Designing an antibody against a DUF1376 domain-containing protein

The surface this antibody covers is built mostly from helices and their connecting loops, and it mixes hydrophobic side chains with charges of both signs. It belongs to a DUF1376 domain-containing protein from Gammaproteobacteria, and the binder is an Fv, a pair of heavy-chain and light-chain variable domains. All structures and binding outcomes here come from computation, and none is measured.

Target sequence: MSSVSPDALHPLPEPLTPTDCDLSTFAFMPLDVQRLLTSETWVLGSGDERAAAMTLWLASWHQVPAASVPDNDRMLAHLSQCARWDKVKAHVLRGWVKCSDGRLYHPVVAEKALESWVEKLLNAISGATGNARRWGVEVVAADRKLTQ

Starting antibody: VH: EVQLQQSGPELVQPGASVKISCKTSGYTAEYYYSHWVKQSHGKSLEWIGGIREDDGSTSYKQSFKDKATLTVDKSSSTAYMELNSLTSEDSAVYYCATGIYKYWGQGTLVTVSA VL: DILLTQSPAILSVSPGERVSFSCRASQSIGFLLHWFQQRINGSPRLLIEYAMISASGIPSRFSGSGSGTDFTLTINSVESEDIADYYCQQKNSFTSTFGSGTKLEIK

A model of the two together, with the target as the first chain:
């Protein structure tokens, strides 16, 4: 299937976070201070553009999938909390990538979302294992906790 | 389709200045970053600076702050880079590119004769 | 400044072979790495953005992978038109930097 044809173009990329990536219980979004302060969005952004951009990043943190927003101008205006969305949107959206699910993803937020998602999954595994161990020892006196 | 057309090659003497143009066609988004990149013969690419086309805000690599001046004429969709006090070390191909580096000009060869 | 180290400096392969280009960043840059192709006497051409996303109009034989500090550009089956220099670029900051490049030669 490899071809030299110019028409053998890549489709839209796959979503940058898993379909079920839900960080709604994570009240804190990690943020790389120097990456933000030296970013294209920040260095060349107006105050209103910076505020709308930050708001959209924060709003995407609690979307499912995390780091994504709908590719819909009315929804974007709402999520950005910017009264003058039409004035800022060209600047704000330059770093967002449209994916095959039709949503827009921010790669920087997605990186942090994936890190938090992995942590969420690991904590769920550790908590279940810890609970099983404690209850197995206290309730069942034997080496039967491995059979749970 | 977006195209960036740069001004032609320049042969200049040391100490002179040169102004390179970069005209964008087929691109109508209101807010654009234009980037300028230097490539000396046989060498890698070096970022010079960038400019927002809608308000003229600039940011430069520190080593180019006193060498390059970026401007934009929004009415003609043309960005400019002026290089001053030219030396032989300024001989290179200079590119303009969009803020996402998806579209590049064809390059402008600047040759500073010693 | 973030240093990008590309290796090797020259890759020499036969048509149809798989080839991989390496780029290593001096600090974590997440996914903020792009790949460019530059043919002789040509302008740079964006191949891959954000480490893994193919740019519009790029043949499917090109792909990217990696995150953090180690990144790879792969050509699944090299073609003669792929003779070029390949550069990585970090956009972790607006003051971006490019790697020193890897030259691809076809045997």
């Amino acid at each position: 299937m490899s071809s030299v044809s110019p028409d053998a173009l890549h489709p839209l990329p796959e979503p940058l976070t898993p379909t079920d990536c839900d960080l709604s219980t994570f009240a804190f979004m990690p943020l790389d201070v120097q990456r933000l302060l030296t970013s294209e969005t920040w260095v060349l952004g107006s105050g209103d553009e910076r505020a709308a951009a930050m708001t959209l990043w924060l709003a995407s943190w609690h979307q499912v999938p995390a780091a994504s927003v709908p590719d819909n101008d009315r929804m974007l205006a709402h999520l950005s909390q910017c009264a003058r969305w039409d004035k800022v949107k060209a600047h704000v959206l330059r770093g967002w990538v449209k994916c095959s699910d039709g949503r827009l993803y921010h790669p920087v937020v997605a990186e942090k979302a994936l890190e938090s998602w992995v942590e969420k999954l690991l904590n769920a595994i550790s908590g279940a294992t810890g609970n099983a161990r404690r209850w197995g020892v206290e309730v069942v006196a034997a080496d039967r906790k491995l059979t749970q | 389709e977006v195209q960036l057309q740069q001004s032609g090659p320049e042969l200049v003497q040391p100490g002179a200045s040169v102004k390179i143009s970069c005209k964008t066609s087929g691109y109508t988004a209101e807010y654009y970053y234009s980037h300028w990149v230097k490539q000396s013969h046989g060498k890698s690419l070096e970022w010079i600076g960038g400019i927002r086309e809608d308000d003229g805000s600039t940011s430069y690599k520190q080593s180019f702050k006193d060498k390059a001046t970026l401007t934009v004429d929004k009415s003609s969709s043309t960005a400019y880079m002026e290089l001053n006090s030219l030396t032989s070390e300024d001989s290179a191909v200079y590119y303009c590119a969009t803020g996402i580096y998806k579209y590049w000009g064809q390059g402008t060869l600047v040759t500073v004769s010693a | 400044d973030i240093l990008l180290t590309q290796s090797p400096a020259i890759l020499s392969v036969s048509p149809g072979e798989r080839v991989s280009f390496s780029c290593r960043a001096s600090q974590s840059i997440g996914f903020l790495l792009h790949w460019f192709q530059q043919r002789i006497n040509g302008s740079p051409r964006l191949l891959i953005e954000y480490a893994m996303i193919s740019a519009s109009g790029i043949p499917s034989r090109f792909s990217g992978s990696g995150s953090g500090t180690d990144f790879t550009l792969t050509i699944n089956s090299v073609e003669s038109e792929d003779i070029a220099d390949y550069y990585c670029q970090q956009k972790n900051s607006f003051t971006s930097t490019f790697g020193s490049g890897t030259k691809l030669e076809i045997k």

Positions run sequentially along each chain, without antibody-specific numbering. Each mutant is made from, and compared with, the working design, the best one so far.

Does a mutant with H to L at heavy-chain position 35 and R to D at heavy-chain position 52 gain or lose predicted affinity? Prediction: it loses a great deal. Heavy-chain H35 normally hydrogen-bonds to target E40, while R52 forms a salt bridge with target E49 and hydrogen-bonds to the backbone of target L44. The mutant has no reliable modelled pose. Leucine cannot make the histidine's bond and aspartate may repel E49, so either could be responsible.

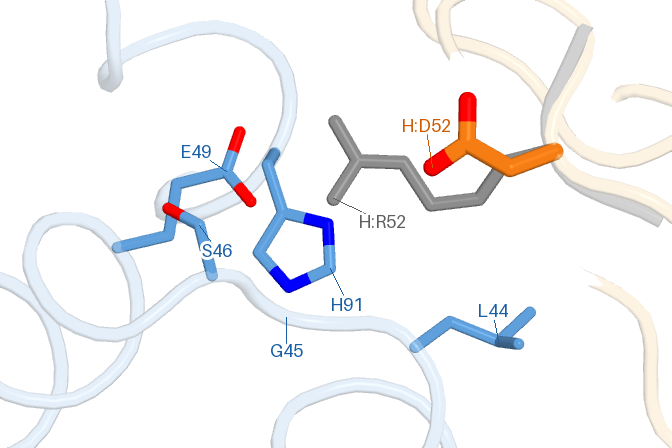
R to D at heavy-chain 52 near target L44, E49 and H91, with the old side chain gray, the new one orange and target residues blue. Only one of the repeated predictions is pictured each time, with dashes for its possible hydrogen bonds; the description keeps to bonds found in a majority of the models.

If the binder carries Y to L at heavy-chain position 33 and Y to R at light-chain position 50, is it expected to bind more strongly? Prediction: no, it weakens sharply. Heavy-chain Y33 rests against target E40, L44, H91 and R94 and hydrogen-bonds to H91. Light-chain Y50 covers target V97 and P107. With no dependable pose for the mutant, we can only infer that losing one or both aromatic rings is costly.

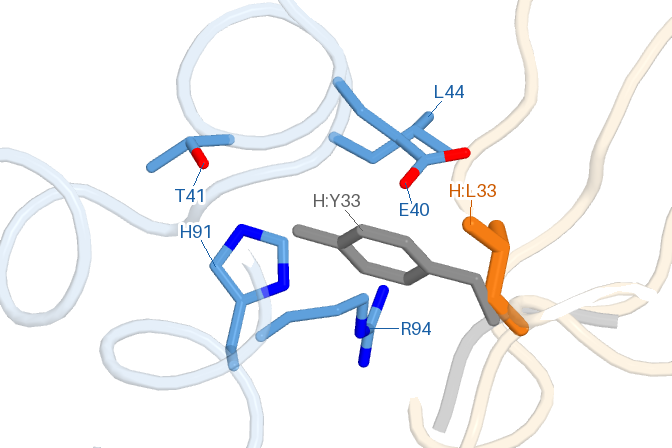
Y to L at heavy-chain 33, with target E40, L44, H91 and R94.

Is modelled binding tighter, looser or the same with R to H at heavy-chain position 52 and M to V at light-chain position 52? Prediction: much looser. No convincing complex emerges. Light-chain M52 only grazes target L16, so suspicion falls on losing the arginine's salt bridge and backbone bond, though the pair does not isolate it.

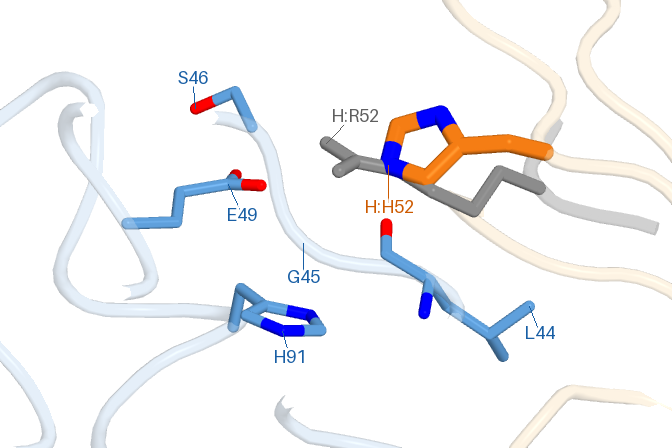
R to H at heavy-chain 52, with target L44, E49 and H91.

What happens to predicted affinity with R to S at heavy-chain position 52 and N to S at light-chain position 92? Prediction: it falls steeply. Light-chain N92 ordinarily hydrogen-bonds to target R35 and lies against it. Serine is probably too short to replace either that amide or the arginine reaching target E49, but the mutant's placement is too uncertain to tell.

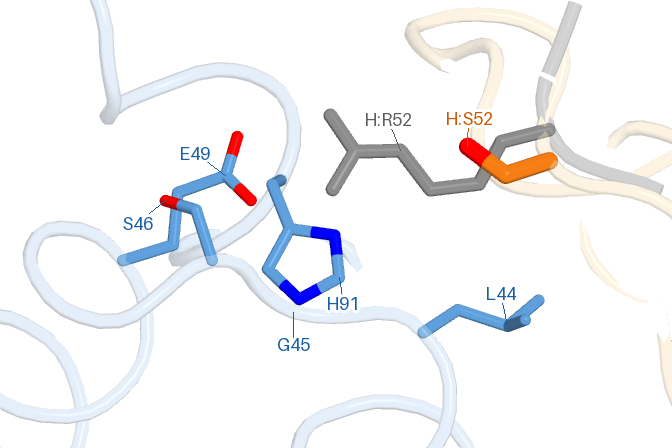
R to S at heavy-chain 52, with target L44, E49 and H91.

Would H to Y at heavy-chain position 35 with I to Y at light-chain position 29 strengthen modelled binding? Prediction: no, it becomes far weaker. The histidine's bond to target E40 is at stake, whereas light-chain I29 merely brushes target R35. Either larger ring might crowd its surroundings, and there is no trustworthy pose to settle which.

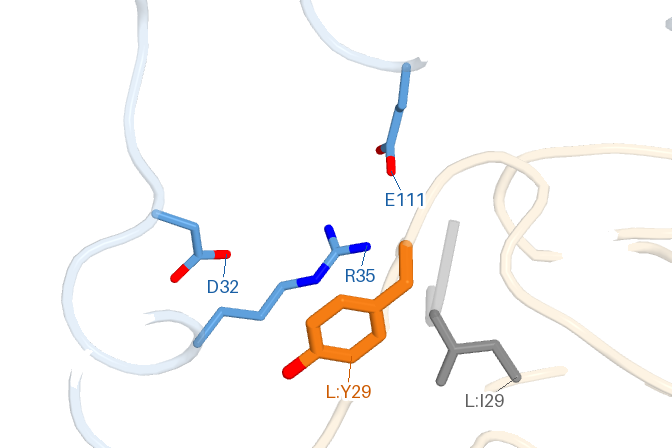
I to Y at light-chain 29, with target D32, R35 and E111.

What is the predicted verdict on Y to D at heavy-chain position 32 with S to R at heavy-chain position 57? Prediction: tighter. Both original residues hardly meet the target. Heavy-chain D32 now forms a salt bridge with target R94, and R57 lies along target L44 and hydrogen-bonds to the backbone of target G45. These additions seem to outweigh placing R57 near the positive target R50. Neither substitution can be credited alone, and both enter the working design.

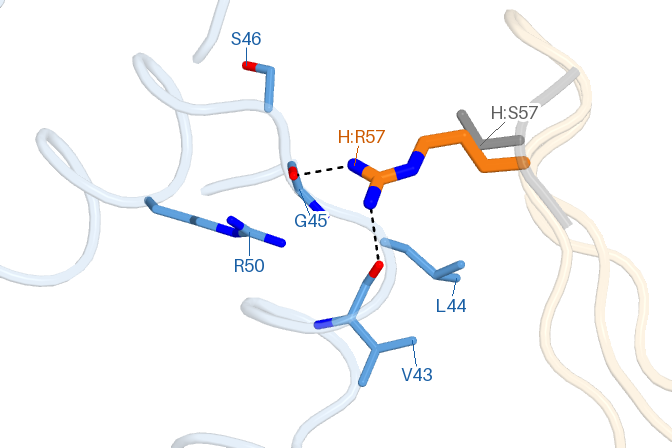
S to R at heavy-chain 57, with target L44, G45 and R50.

Does I to D at heavy-chain position 100 raise or lower predicted affinity? Prediction: it raises it. The isoleucine has no consistent target contact, and the aspartate only skims target R94. Meanwhile, hydrogen bonds from heavy-chain H35 to target E40 and from light-chain S56 to target D7 disappear. The contacts do not explain the gain, but D100 is carried forward.

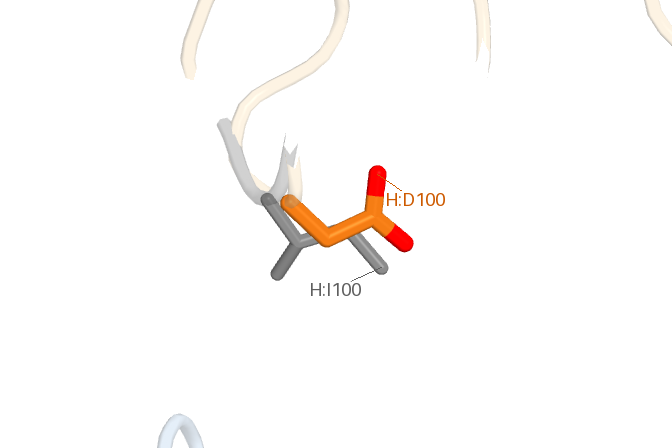
I to D at heavy-chain 100, with no target residue close enough to draw.

With G to F at light-chain position 30 and N to S at light-chain position 92, is stronger binding expected? Prediction: no, it is much weaker. Where glycine scarcely touches, F30 presses against target E111 and L114, but the pose shifts and light-chain F31 loses L114. S92 gives up the hydrogen bond to target R35, and light-chain L32 also loses its packing there. The new ring may simply displace a useful neighbor while the hold on R35 loosens.

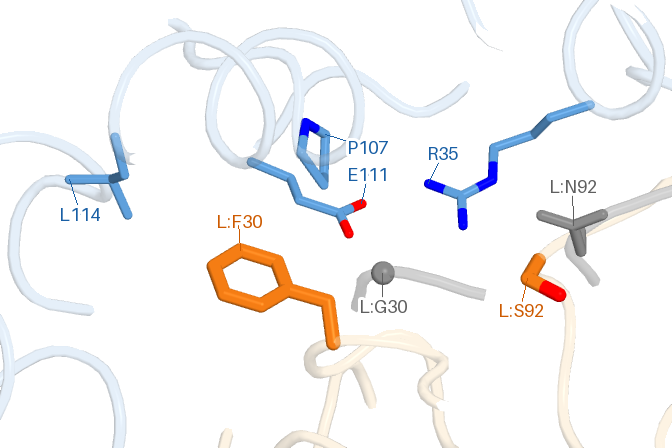
G to F at light-chain 30 and N to S at light-chain 92, with target R35, P107, E111 and L114.

Is the modelled complex tighter, looser or unchanged with N to Y at light-chain position 92? Prediction: looser. Tyrosine still lies against target R35, but its hydrogen bond goes to target D32 instead. This single substitution suggests that the bond to R35 is the more valuable one.

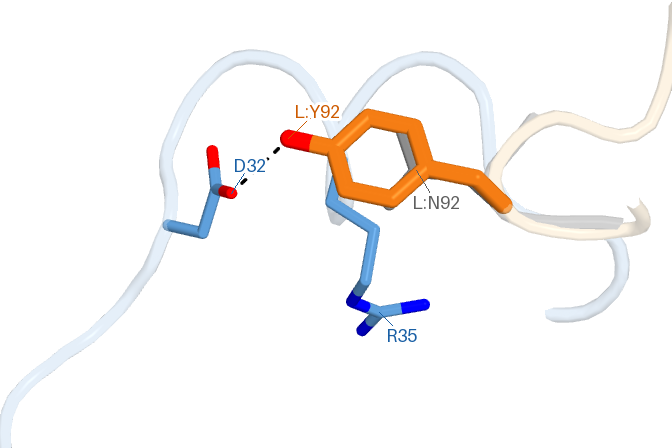
N to Y at light-chain 92, with target D32 and R35.

Does R to H at heavy-chain position 52, on its own, gain or lose predicted affinity? Prediction: it loses affinity. Histidine hydrogen-bonds to target E49, but the salt bridge goes, along with this position's contacts to target L44 and H91. The pose shifts, and heavy-chain Y33 trades its bond to H91 for one to the L44 backbone. Arginine's length and charge both appear useful.

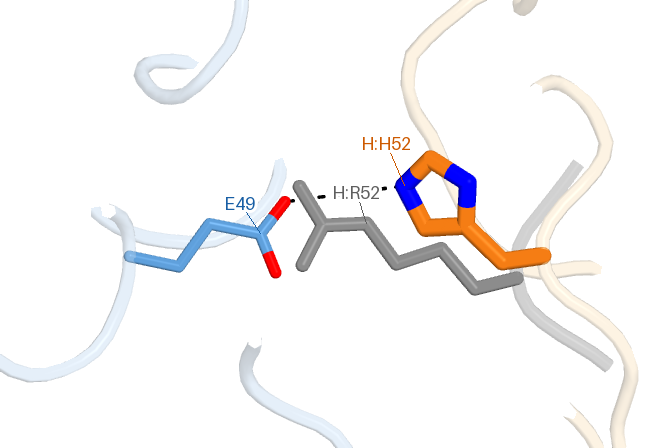
R to H at heavy-chain 52, with target E49.

If the binder carries D to A at heavy-chain position 100, does modelled binding strengthen? Prediction: no, it stays about the same. Alanine, like aspartate, only skirts target R94. The negative charge therefore looks dispensable, and the earlier gain may come from removing isoleucine. The working design keeps D100.

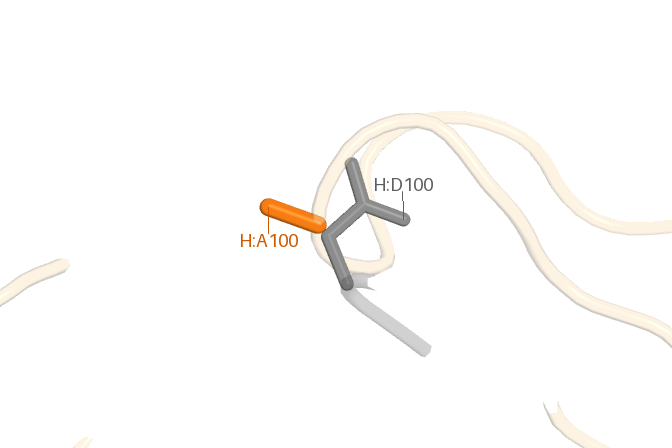
D to A at heavy-chain 100, with no target residue near enough to show.

What is the predicted verdict on S to N at heavy-chain position 59 with G to H at light-chain position 30? Prediction: far looser. Both positions go from marginal to closer contact, with N59 against target L44 and H30 hydrogen-bonding to target E111. However, heavy-chain Y33 loses its packing on target E40 and its bond to target H91, and light-chain F31 leaves target L114. The new contacts apparently fail to repay those losses.

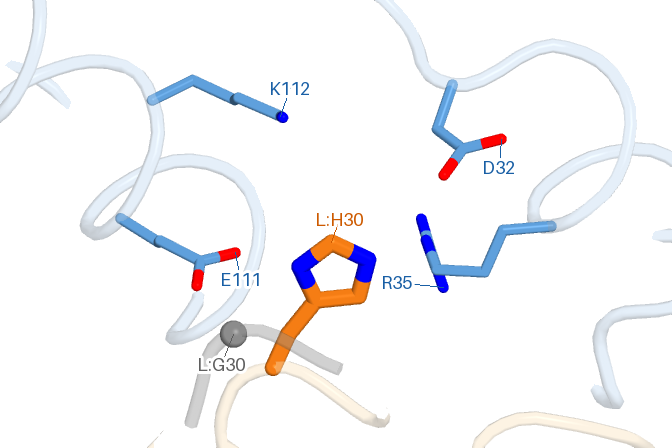
G to H at light-chain 30, with target R35, E111 and K112.

Does predicted affinity rise or fall with Y to S at heavy-chain position 31 and F to I at light-chain position 94? Prediction: it rises. Heavy-chain S31 gives up the tyrosine's contact with target A90. Light-chain I94 keeps the backbone bond to target T38 and the packing on target E40 and L44, and adds V43, so a branched side chain may fit this patch well. Heavy-chain E30 takes over from heavy-chain D32 in pairing with target R94, and heavy-chain H35 regains its bond to E40. Both substitutions join the working design, their separate effects unknown.

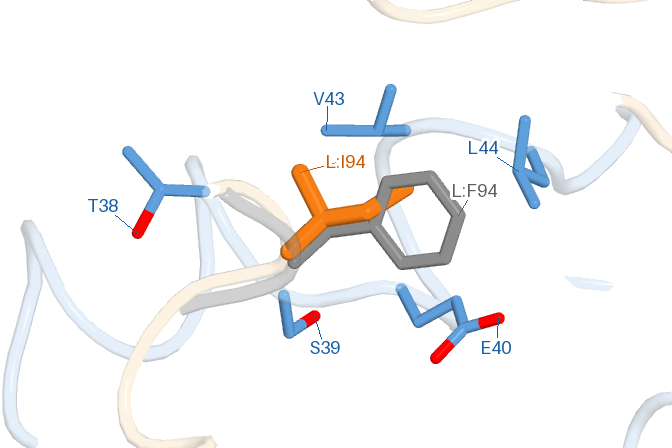
F to I at light-chain 94, with target T38, E40, V43 and L44.

Would I to F at light-chain position 29 make modelled binding stronger? Prediction: no, it weakens greatly. Both side chains make only glancing contact with the target. Light-chain F31 loses its packing on target E111, and the salt bridge to target R94 returns from heavy-chain E30 to D32. These changes hardly explain so large a loss, although the ring may disturb its own loop.

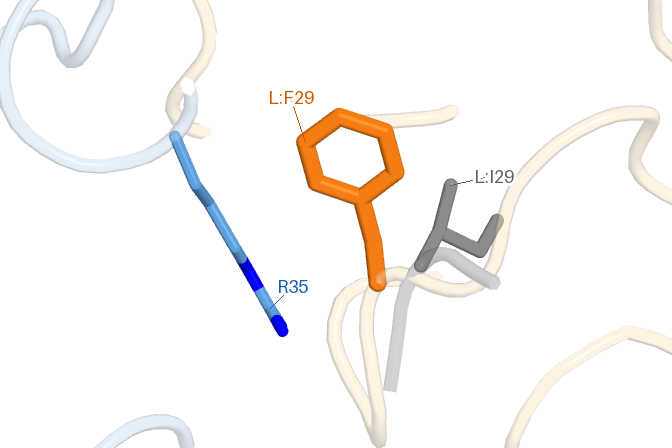
I to F at light-chain 29, with target R35.

Is predicted binding tighter, looser or the same with I to L at light-chain position 29 and I to D at light-chain position 94? Prediction: much looser. D94 loses the backbone bond to target T38 and the packing on target E40, V43 and L44, plausibly because a carboxylate suits neither hydrophobic neighbors nor a glutamate. L29 remains peripheral, yet light-chain N92 lets go of target R35. Either substitution could contribute.

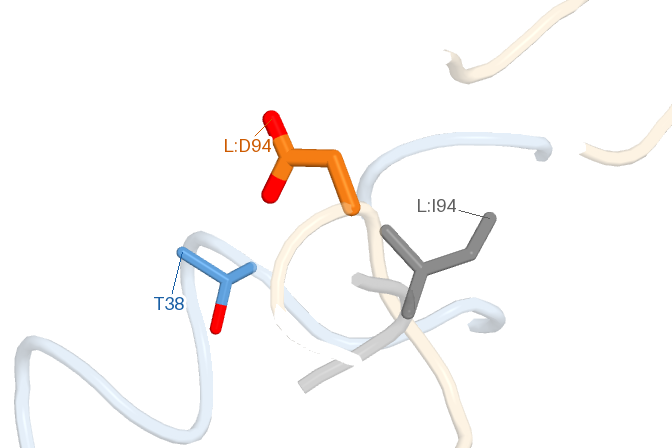
I to D at light-chain 94, with target T38.

The best design overall carries heavy-chain S31, D32, R57 and D100 with light-chain I94. It is predicted to bind far better than the starting antibody, with a confidently modelled interface.

Final antibody: VH: EVQLQQSGPELVQPGASVKISCKTSGYTAESDYSHWVKQSHGKSLEWIGGIREDDGRTSYKQSFKDKATLTVDKSSSTAYMELNSLTSEDSAVYYCATGDYKYWGQGTLVTVSA VL: DILLTQSPAILSVSPGERVSFSCRASQSIGFLLHWFQQRINGSPRLLIEYAMISASGIPSRFSGSGSGTDFTLTINSVESEDIADYYCQQKNSITSTFGSGTKLEIK

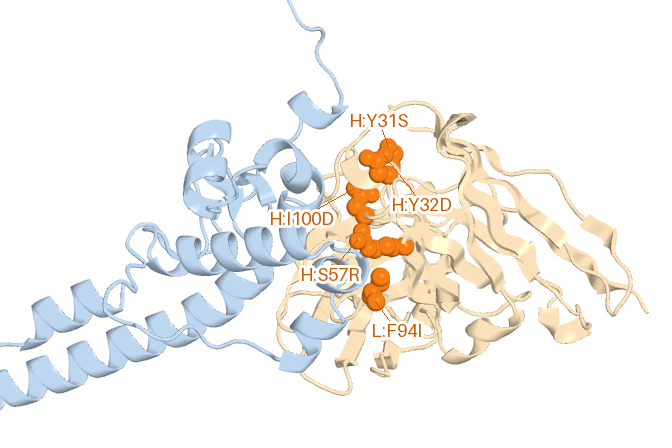
The final complex, with the target pale blue, the binder pale orange and side chains that differ from the start as orange spheres.

The predictions favor a binder that surrounds target L44. Heavy-chain R52 supplies a long, positive side chain that bonds to its backbone and pairs with target E49, while heavy-chain Y33 and R57 and the hydrophobic light-chain I94 pack against it. Nearby, the modelled interface uses the tyrosine to bond to target H91, histidine at heavy-chain 35 for target E40, and an acid at heavy-chain 30 or 32 for target R94. Heavy-chain 100 does better with aspartate or alanine than with isoleucine.

Across the rest of the site, the predictions favor asparagine at light-chain 92 for target R35, with isoleucine at light-chain 29 and glycine at 30. Light-chain F31, L32, Y50 and I53 provide hydrophobic cover for target L114, V108, P107 and V97, though none is varied alone.

The clearest things to avoid, each predicted to weaken binding by itself, are histidine at heavy-chain 52, phenylalanine at light-chain 29 and tyrosine at light-chain 92. Paired substitutions also caution against rings at light-chain 30, an acid at light-chain 94, and any new contact that comes at the expense of an established one.